# Mutating a minibinder against an integron-associated protein

The target is a bacterial integron-associated effector binding protein domain-containing protein.

Target sequence: MIYGFGLCDMQEFYHDGFQVSGYLVNIPNQALAQEIIQKAWHKCMKEGLIRQIENVDNPSVHAVYYNYKKLANGDFGYDMLIGYATKIGSVQSKAEFVDISIPEQNYMYKEISGDFQSILKTEWDSINSLPKSELNRSYGYDLEMYSEDYKTCTIAVAVIK

Starting binder: MEKYNVDKKAEELDSIAKSVSDEETREELKENVQELIQEFREQLEAVPEGLSEEEREEEREKVYHEYIKKRIYLVDEYQDELQVNFFEDDQ

Modelled complex:
Amino acid sequence: MIYGFGLCDMQEFYHDGFQVSGYLVNIPNQALAQEIIQKAWHKCMKEGLIRQIENVDNPSVHAVYYNYKKLANGDFGYDMLIGYATKIGSVQSKAEFVDISIPEQNYMYKEISGDFQSILKTEWDSINSLPKSELNRSYGYDLEMYSEDYKTCTIAVAVIK
Amino acid sequence: MEKYNVDKKAEELDSIAKSVSDEETREELKENVQELIQEFREQLEAVPEGLSEEEREEEREKVYHEYIKKRIYLVDEYQDELQVNFFEDDQ
Repeated sequence: MIYGFGLCDMQEFYHDGFQVSGYLVNIPNQALAQEIIQKAWHKCMKEGLIRQIENVDNPSVHAVYYNYKKLANGDFGYDMLIGYATKIGSVQSKAEFVDISIPEQNYMYKEISGDFQSILKTEWDSINSLPKSELNRSYGYDLEMYSEDYKTCTIAVAVIK
Repeated sequence: MEKYNVDKKAEELDSIAKSVSDEETREELKENVQELIQEFREQLEAVPEGLSEEEREEEREKVYHEYIKKRIYLVDEYQDELQVNFFEDDQ
């Protein structure tokens, strides 16, 4: 069975640095990831928390995965921020939000559509299983960027050129 | 420049409105999009001519960020009609 099938659909992309503001959660390990992520999305979207973000530059919702930490037995943790790209240098007035600066990075990206819950899990499982020789991840800042009508999502994985 | 391209923004929002399947809801959203775009255009045009280039850009940025905020709120009002399944609580 070939797990590298998803990589052949990815394209190279360079992006200047930008700012994202949003709701930050920590995922301490993979056993807790699904529950924490699901609750964070519910709070941001169903309860409408991120509508309160100020100085938004782009109406596309962003999820940012960063601060990766290697744990025992191949396990790992990270931080996840859900929000919007905001004006560089602006600061959110609400305590629920943080502002992060994403540096200029090279990415491999692909756009997906359809049933996101199933497709995103499959795509991330595939990405996480790729060896460095096939996908040279920097483990800097990885992105999910949703179209405004939520019909598409772009996955962008930071890489070392 | 691209942030102040009102015609492009109107095209983007028209595309979103056209994706709503219920005819009455689709027409309601199209009207609200048209009102939002007209307001954005008028507010950009209302930025005073006598300002310095820096001051003019500051005023245009305020208009833009207000427009984006209103755009987010407007599209979110039609989230169910846009058939968003993103955060279903079921398995």

All structures and effects on binding described here are computed, and none has been tested experimentally.

## His65→Ala, Arg71→Lys and Phe87→Leu

Introduced into the starting binder, our first incumbent, these mutations produce a large predicted loss in binding. Alanine gives up His65's hydrogen bond to target Asp57 and its packing nearby. Lys71 still reaches target Glu148 but loses the salt bridge, while Leu87 trades target Met45 and Lys46 for Tyr146. The binder also shifts, so the blame is hard to assign.

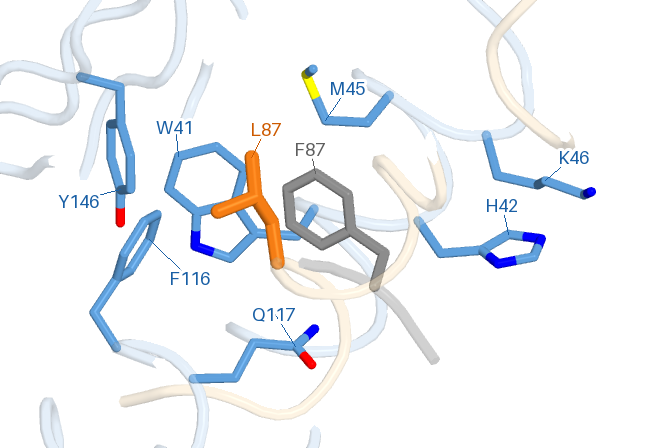
Phe87→Leu near target Trp41, Met45, Lys46 and Tyr146, with the old side chain gray, the new one orange and target residues blue. The close-ups each come from a single predicted structure, whose polar contacts are dashed; some don't hold up in repeat predictions, and the text doesn't count them.

## Leu13→Met, Ile68→Phe and Leu82→Ile

Versus the incumbent, this design is predicted to bind far worse. Binder Ile68 rests against target Val56, whereas phenylalanine lies against Asp57 and Pro59, suggesting that the ring is too bulky for the original spot. Met13 makes no lasting contact, and Ile82 settles against target Asp149.

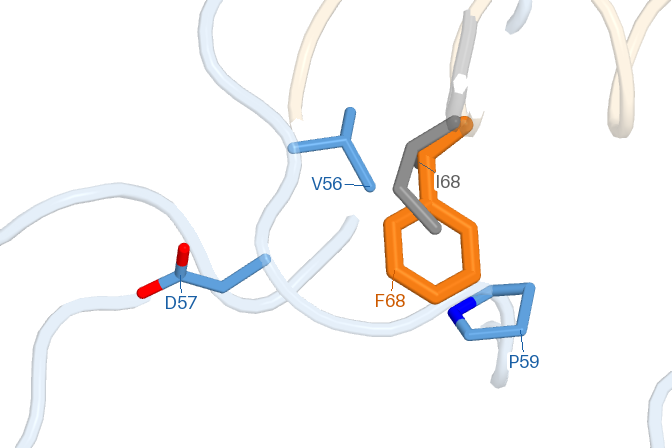
Ile68→Phe beside target Val56, Asp57 and Pro59.

## Ser19→Thr, Ile72→Ser and Asp89→Thr

Modeled against the target, this variant shows a large loss in affinity. It cannot be placed reliably, so its new contacts are unknown. The original Ile72 covers a hydrophobic patch of target Val56, Pro59 and Tyr84, for which a small, polar serine is plausibly a poor match.

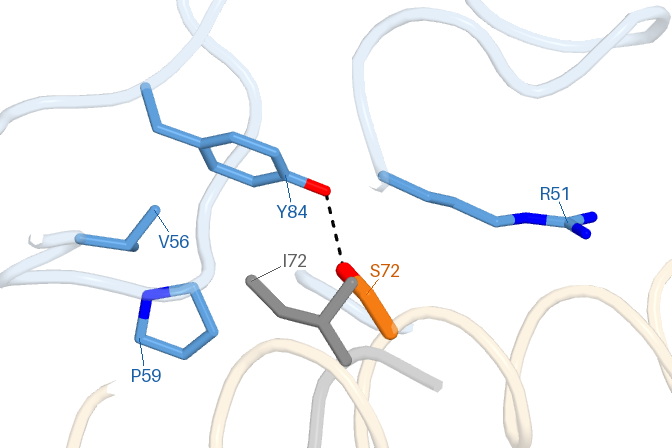
Ile72→Ser with target Arg51, Val56, Pro59 and Tyr84.

## Glu61→Lys, Ile72→Leu and Phe86→Ala

Following these mutations, the complex shows severely impaired predicted binding. Reversing the charge at binder position 61 removes a salt bridge to target Lys87, and Ala86 loses the ring's contact with target Tyr146, touching Phe116 and Tyr150. Leu72 keeps isoleucine's partners, but the binder as a whole moves. Any of the three could contribute.

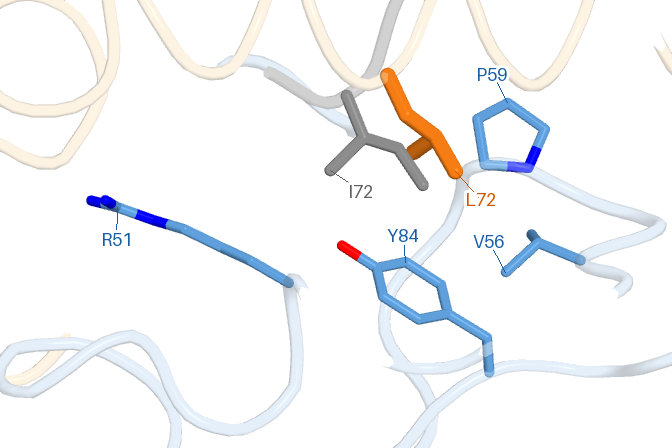
Ile72→Leu among target Arg51, Val56, Pro59 and Tyr84.

## Tyr64→Trp and Glu88→Pro

Introduced into the incumbent, this pair produces essentially no change in predicted binding and is not kept. Trp64 preserves tyrosine's hydrogen bond to the backbone of target Asp57. Glu88 only grazes the target, so proline, which makes no steady contact, probably has little to lose.

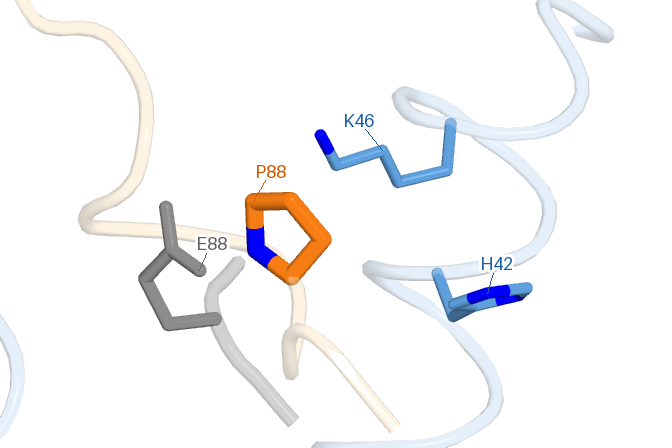
Glu88→Pro near target His42 and Lys46.

## Ile16→Val and Gln79→Lys

Versus the incumbent, this design is predicted to bind better, and both mutations carry forward. Gln79 hardly reaches target Met45, but Lys79 hydrogen-bonds to the backbone of both Met45 and Lys46. Its long, amine-tipped side chain suits exposed carbonyl oxygens, making it a likely contributor. Val16, which keeps the contact with target Glu148, may share the credit.

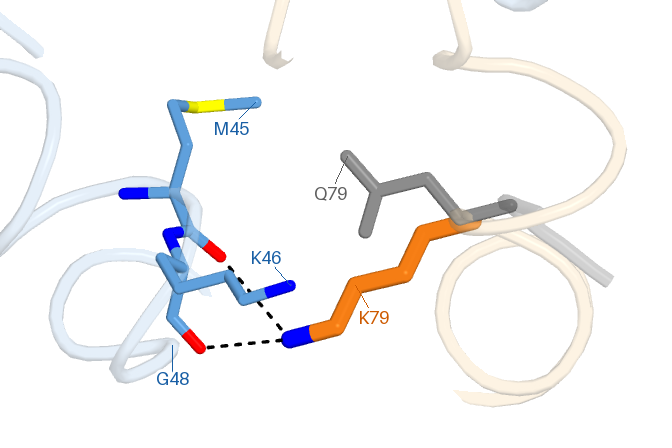
Gln79→Lys beside target Met45, Lys46 and Gly48.

## Glu61→Phe, Tyr64→Trp and Asp76→Asn

Assessed against the target, this variant shows a large loss in computed affinity relative to the new incumbent. Two salt bridges vanish: Phe61 leaves target Lys87, and neutral Asn76 merely rests against target Arg51. Trp64 still hydrogen-bonds to target Asp57 and is tolerated in the earlier design, so suspicion falls on the other two mutations.

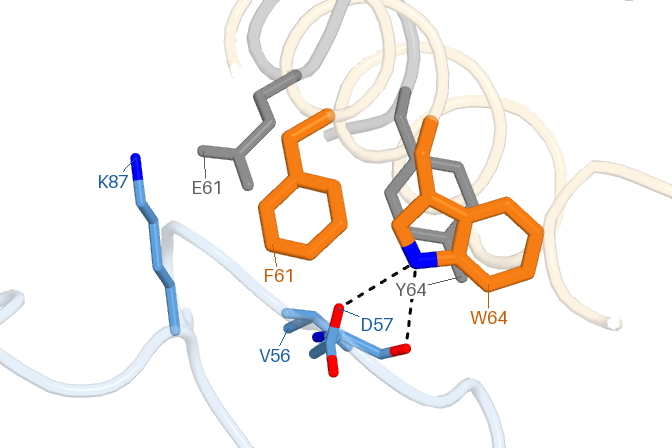
Tyr64→Trp and Glu61→Phe with target Val56, Asp57 and Lys87.

## Tyr73→Trp, Leu82→Ile and Phe87→Tyr

After these mutations, predicted binding is about unchanged, and the incumbent stays. Trp73 keeps its packing against target Arg51 and adds a hydrogen bond to that residue's backbone, while Ile82 stays on target Asp149. Tyr87, however, withdraws from target Met45 and Lys46. The gains and losses may simply cancel.

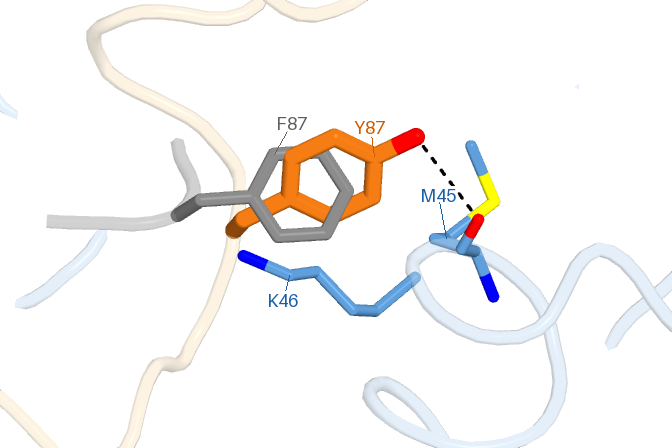
Phe87→Tyr near target Met45 and Lys46.

## Glu61→Gln and Asp89→Asn

Added to the incumbent, these two amides yield no net change in modeled binding and are set aside. Gln61 loses the salt bridge to target Lys87, and position 89 loses a backbone hydrogen bond to target Gln117. New salt bridges may compensate, linking binder Lys3 to target Asp57 and binder Lys69 to target Glu54. The Lys87 bridge therefore looks dispensable here.

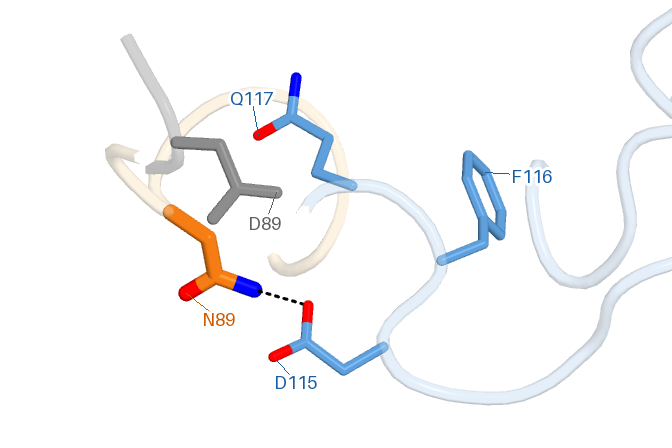
Asp89→Asn beside target Asp115, Phe116 and Gln117.

## Tyr64→Gln and Leu82→Asp

Compared with the incumbent, this design is expected to bind much worse. Gln64 retains the hydrogen bond to target Asp57's backbone but lacks the ring's packing. Asp82 abandons leucine's contact with target Asp149, perhaps because the two negative charges repel. The binder shifts, and its Ile72 loses touch with target Arg51 and Val56.

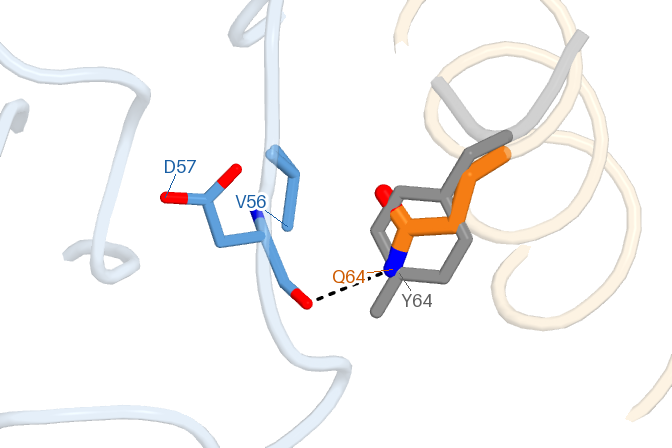
Tyr64→Gln next to target Val56 and Asp57.

## Tyr64→Lys, Arg71→Val and Lys79→Asn

Evaluated against the target, this variant suffers a steep drop in predicted affinity. Lys64 gains a salt bridge to target Asp57, but Val71 loses the one to target Glu148, and the shorter Asn79 drops lysine's hydrogen bonds. The repositioned binder also puts its Glu12 near target Glu148 and its Glu61 near target Asp57, probably adding repulsion.

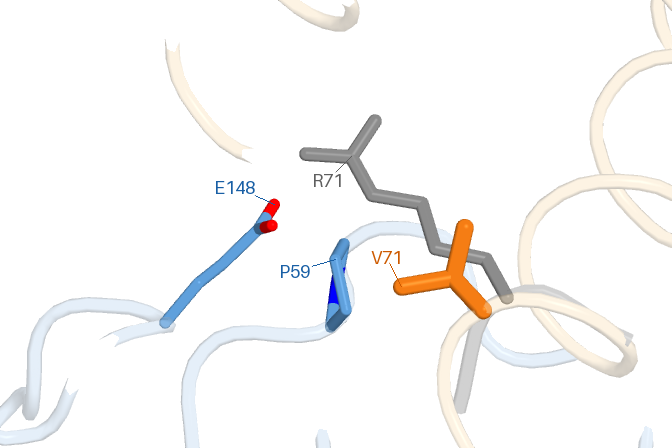
Arg71→Val with target Pro59 and Glu148.

## Leu13→Arg and Val75→Ala

Following this pair of mutations, the complex shows greatly weakened modeled binding. Both original residues only brush target Glu148, and neither replacement holds a contact, so direct interactions explain little. The effect may be indirect, through the packing of the binder's helices: elsewhere, Arg71 loses contact with target Pro59, and Phe87 with target Lys46.

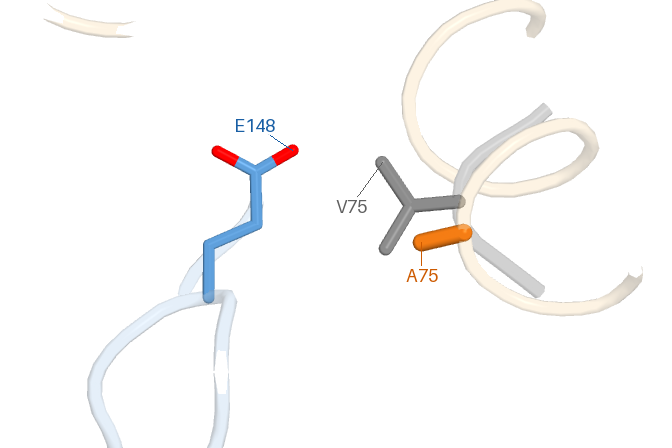
Val75→Ala near target Glu148.

## Ile68→Val, Val75→Leu and Phe86→Leu

Introduced into the incumbent, these mutations produce a predicted gain in binding, and all three are kept. Val68 touches target Pro59 as well as Val56, and the longer Leu75 now lies against target Glu148. Leu86 keeps target Met45 and Tyr146 while exchanging Trp41 and Phe116 for Tyr150. All three positions stay hydrophobic, suggesting a better fit of shapes, though no mutation's contribution is isolated.

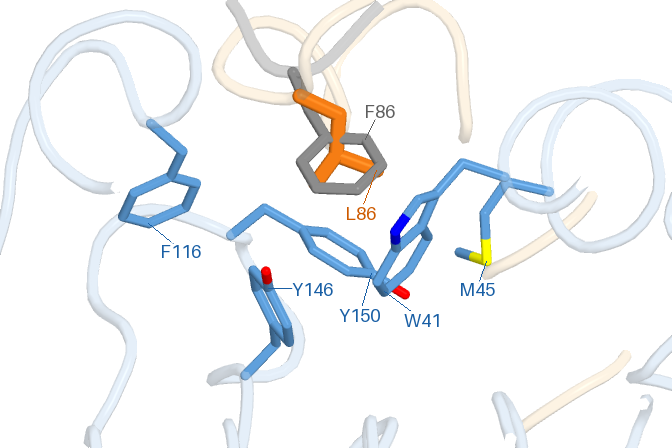
Phe86→Leu among target Trp41, Met45, Phe116, Tyr146 and Tyr150.

## Ile72→Leu and Asn85→Tyr

Versus the new incumbent, this design is predicted to bind far worse. Binder Asn85 makes a backbone-to-backbone hydrogen bond with target Phe116 and also bonds to the backbone of target Tyr150. Tyrosine lies along target Gly114, Asp115, Phe116 and Lys151 but makes neither bond. Leu72, meanwhile, loses target Arg51, so either mutation could be costly.

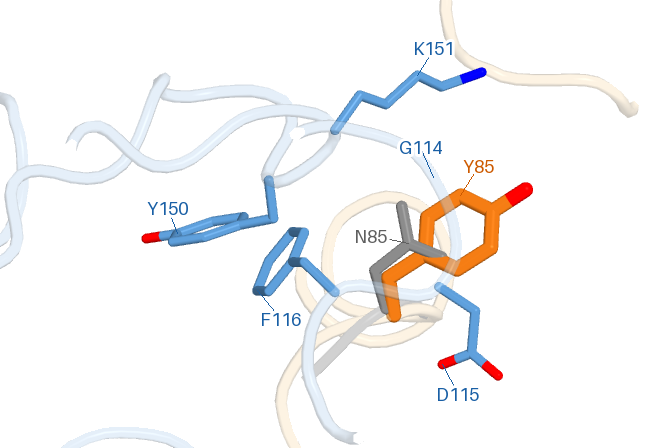
Asn85→Tyr beside target Gly114, Asp115, Phe116, Tyr150 and Lys151.

## Tyr64→Lys and Asp90→Glu

Modeled against the target, this variant shows a loss in affinity. Lys64 forms a salt bridge with target Asp57, which may be a poor trade for tyrosine's packing and hydrogen bond. Binder position 90 has no steady contact before or after, although Asn85 loses its backbone bond to target Phe116.

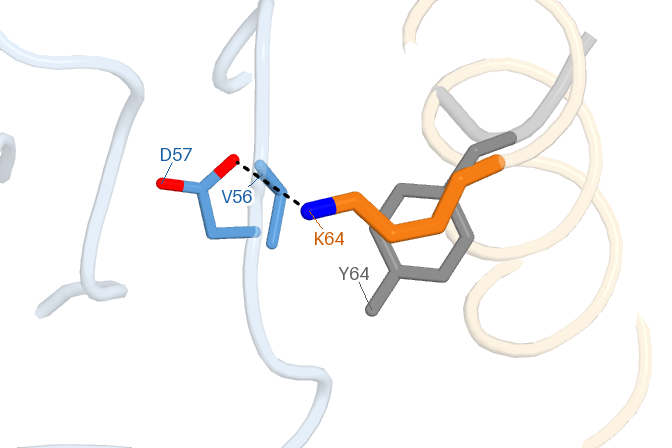
Tyr64→Lys next to target Val56 and Asp57.

## The resulting design

The best design overall combines Ile16→Val, Ile68→Val, Val75→Leu, Gln79→Lys and Phe86→Leu. It is predicted to bind better than the start, with a confidently modeled interface.

Final binder: MEKYNVDKKAEELDSVAKSVSDEETREELKENVQELIQEFREQLEAVPEGLSEEEREEEREKVYHEYVKKRIYLLDEYKDELQVNLFEDDQ

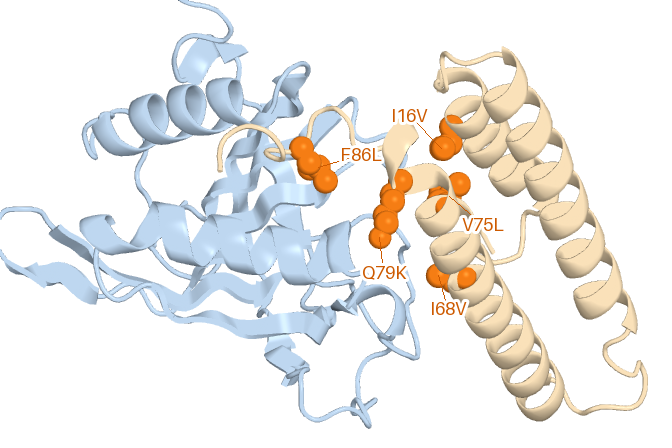
The whole final complex, with the target pale blue, the binder pale orange and side chains that differ from the start as orange spheres.

## What this target wants

The binder's third helix and the loop after it carry most of the interface. Because every design changes several residues, preferences at single positions are inferences.

Over target Val56, Pro59 and Tyr84, the predictions favor compact, branched hydrophobics: Val68 and Ile72. They also favor leucine at binder positions 75 and 86, with nonpolar residues at 16 and 82 against target Glu148 and Asp149.

Around that packing, they favor specific polar partners. Binder Arg71 pairs with target Glu148, Asp76 with target Arg51, and Lys79 with the target backbone at Met45 and Lys46. His65 and an aromatic residue at 64 engage target Asp57, while Asn85 ties the loop to the target backbone. Binder positions 61, 73 and 87 appear to tolerate conservative changes.

The predictions argue against a bulky ring at binder position 68, an acid at 82, lysine or glutamine at 64, and removing those polar partners. Even leucine in place of Ile72 appears only in designs with much weaker predicted binding. Positions with little target contact also deserve care, as Leu13→Arg with Val75→Ala suggests.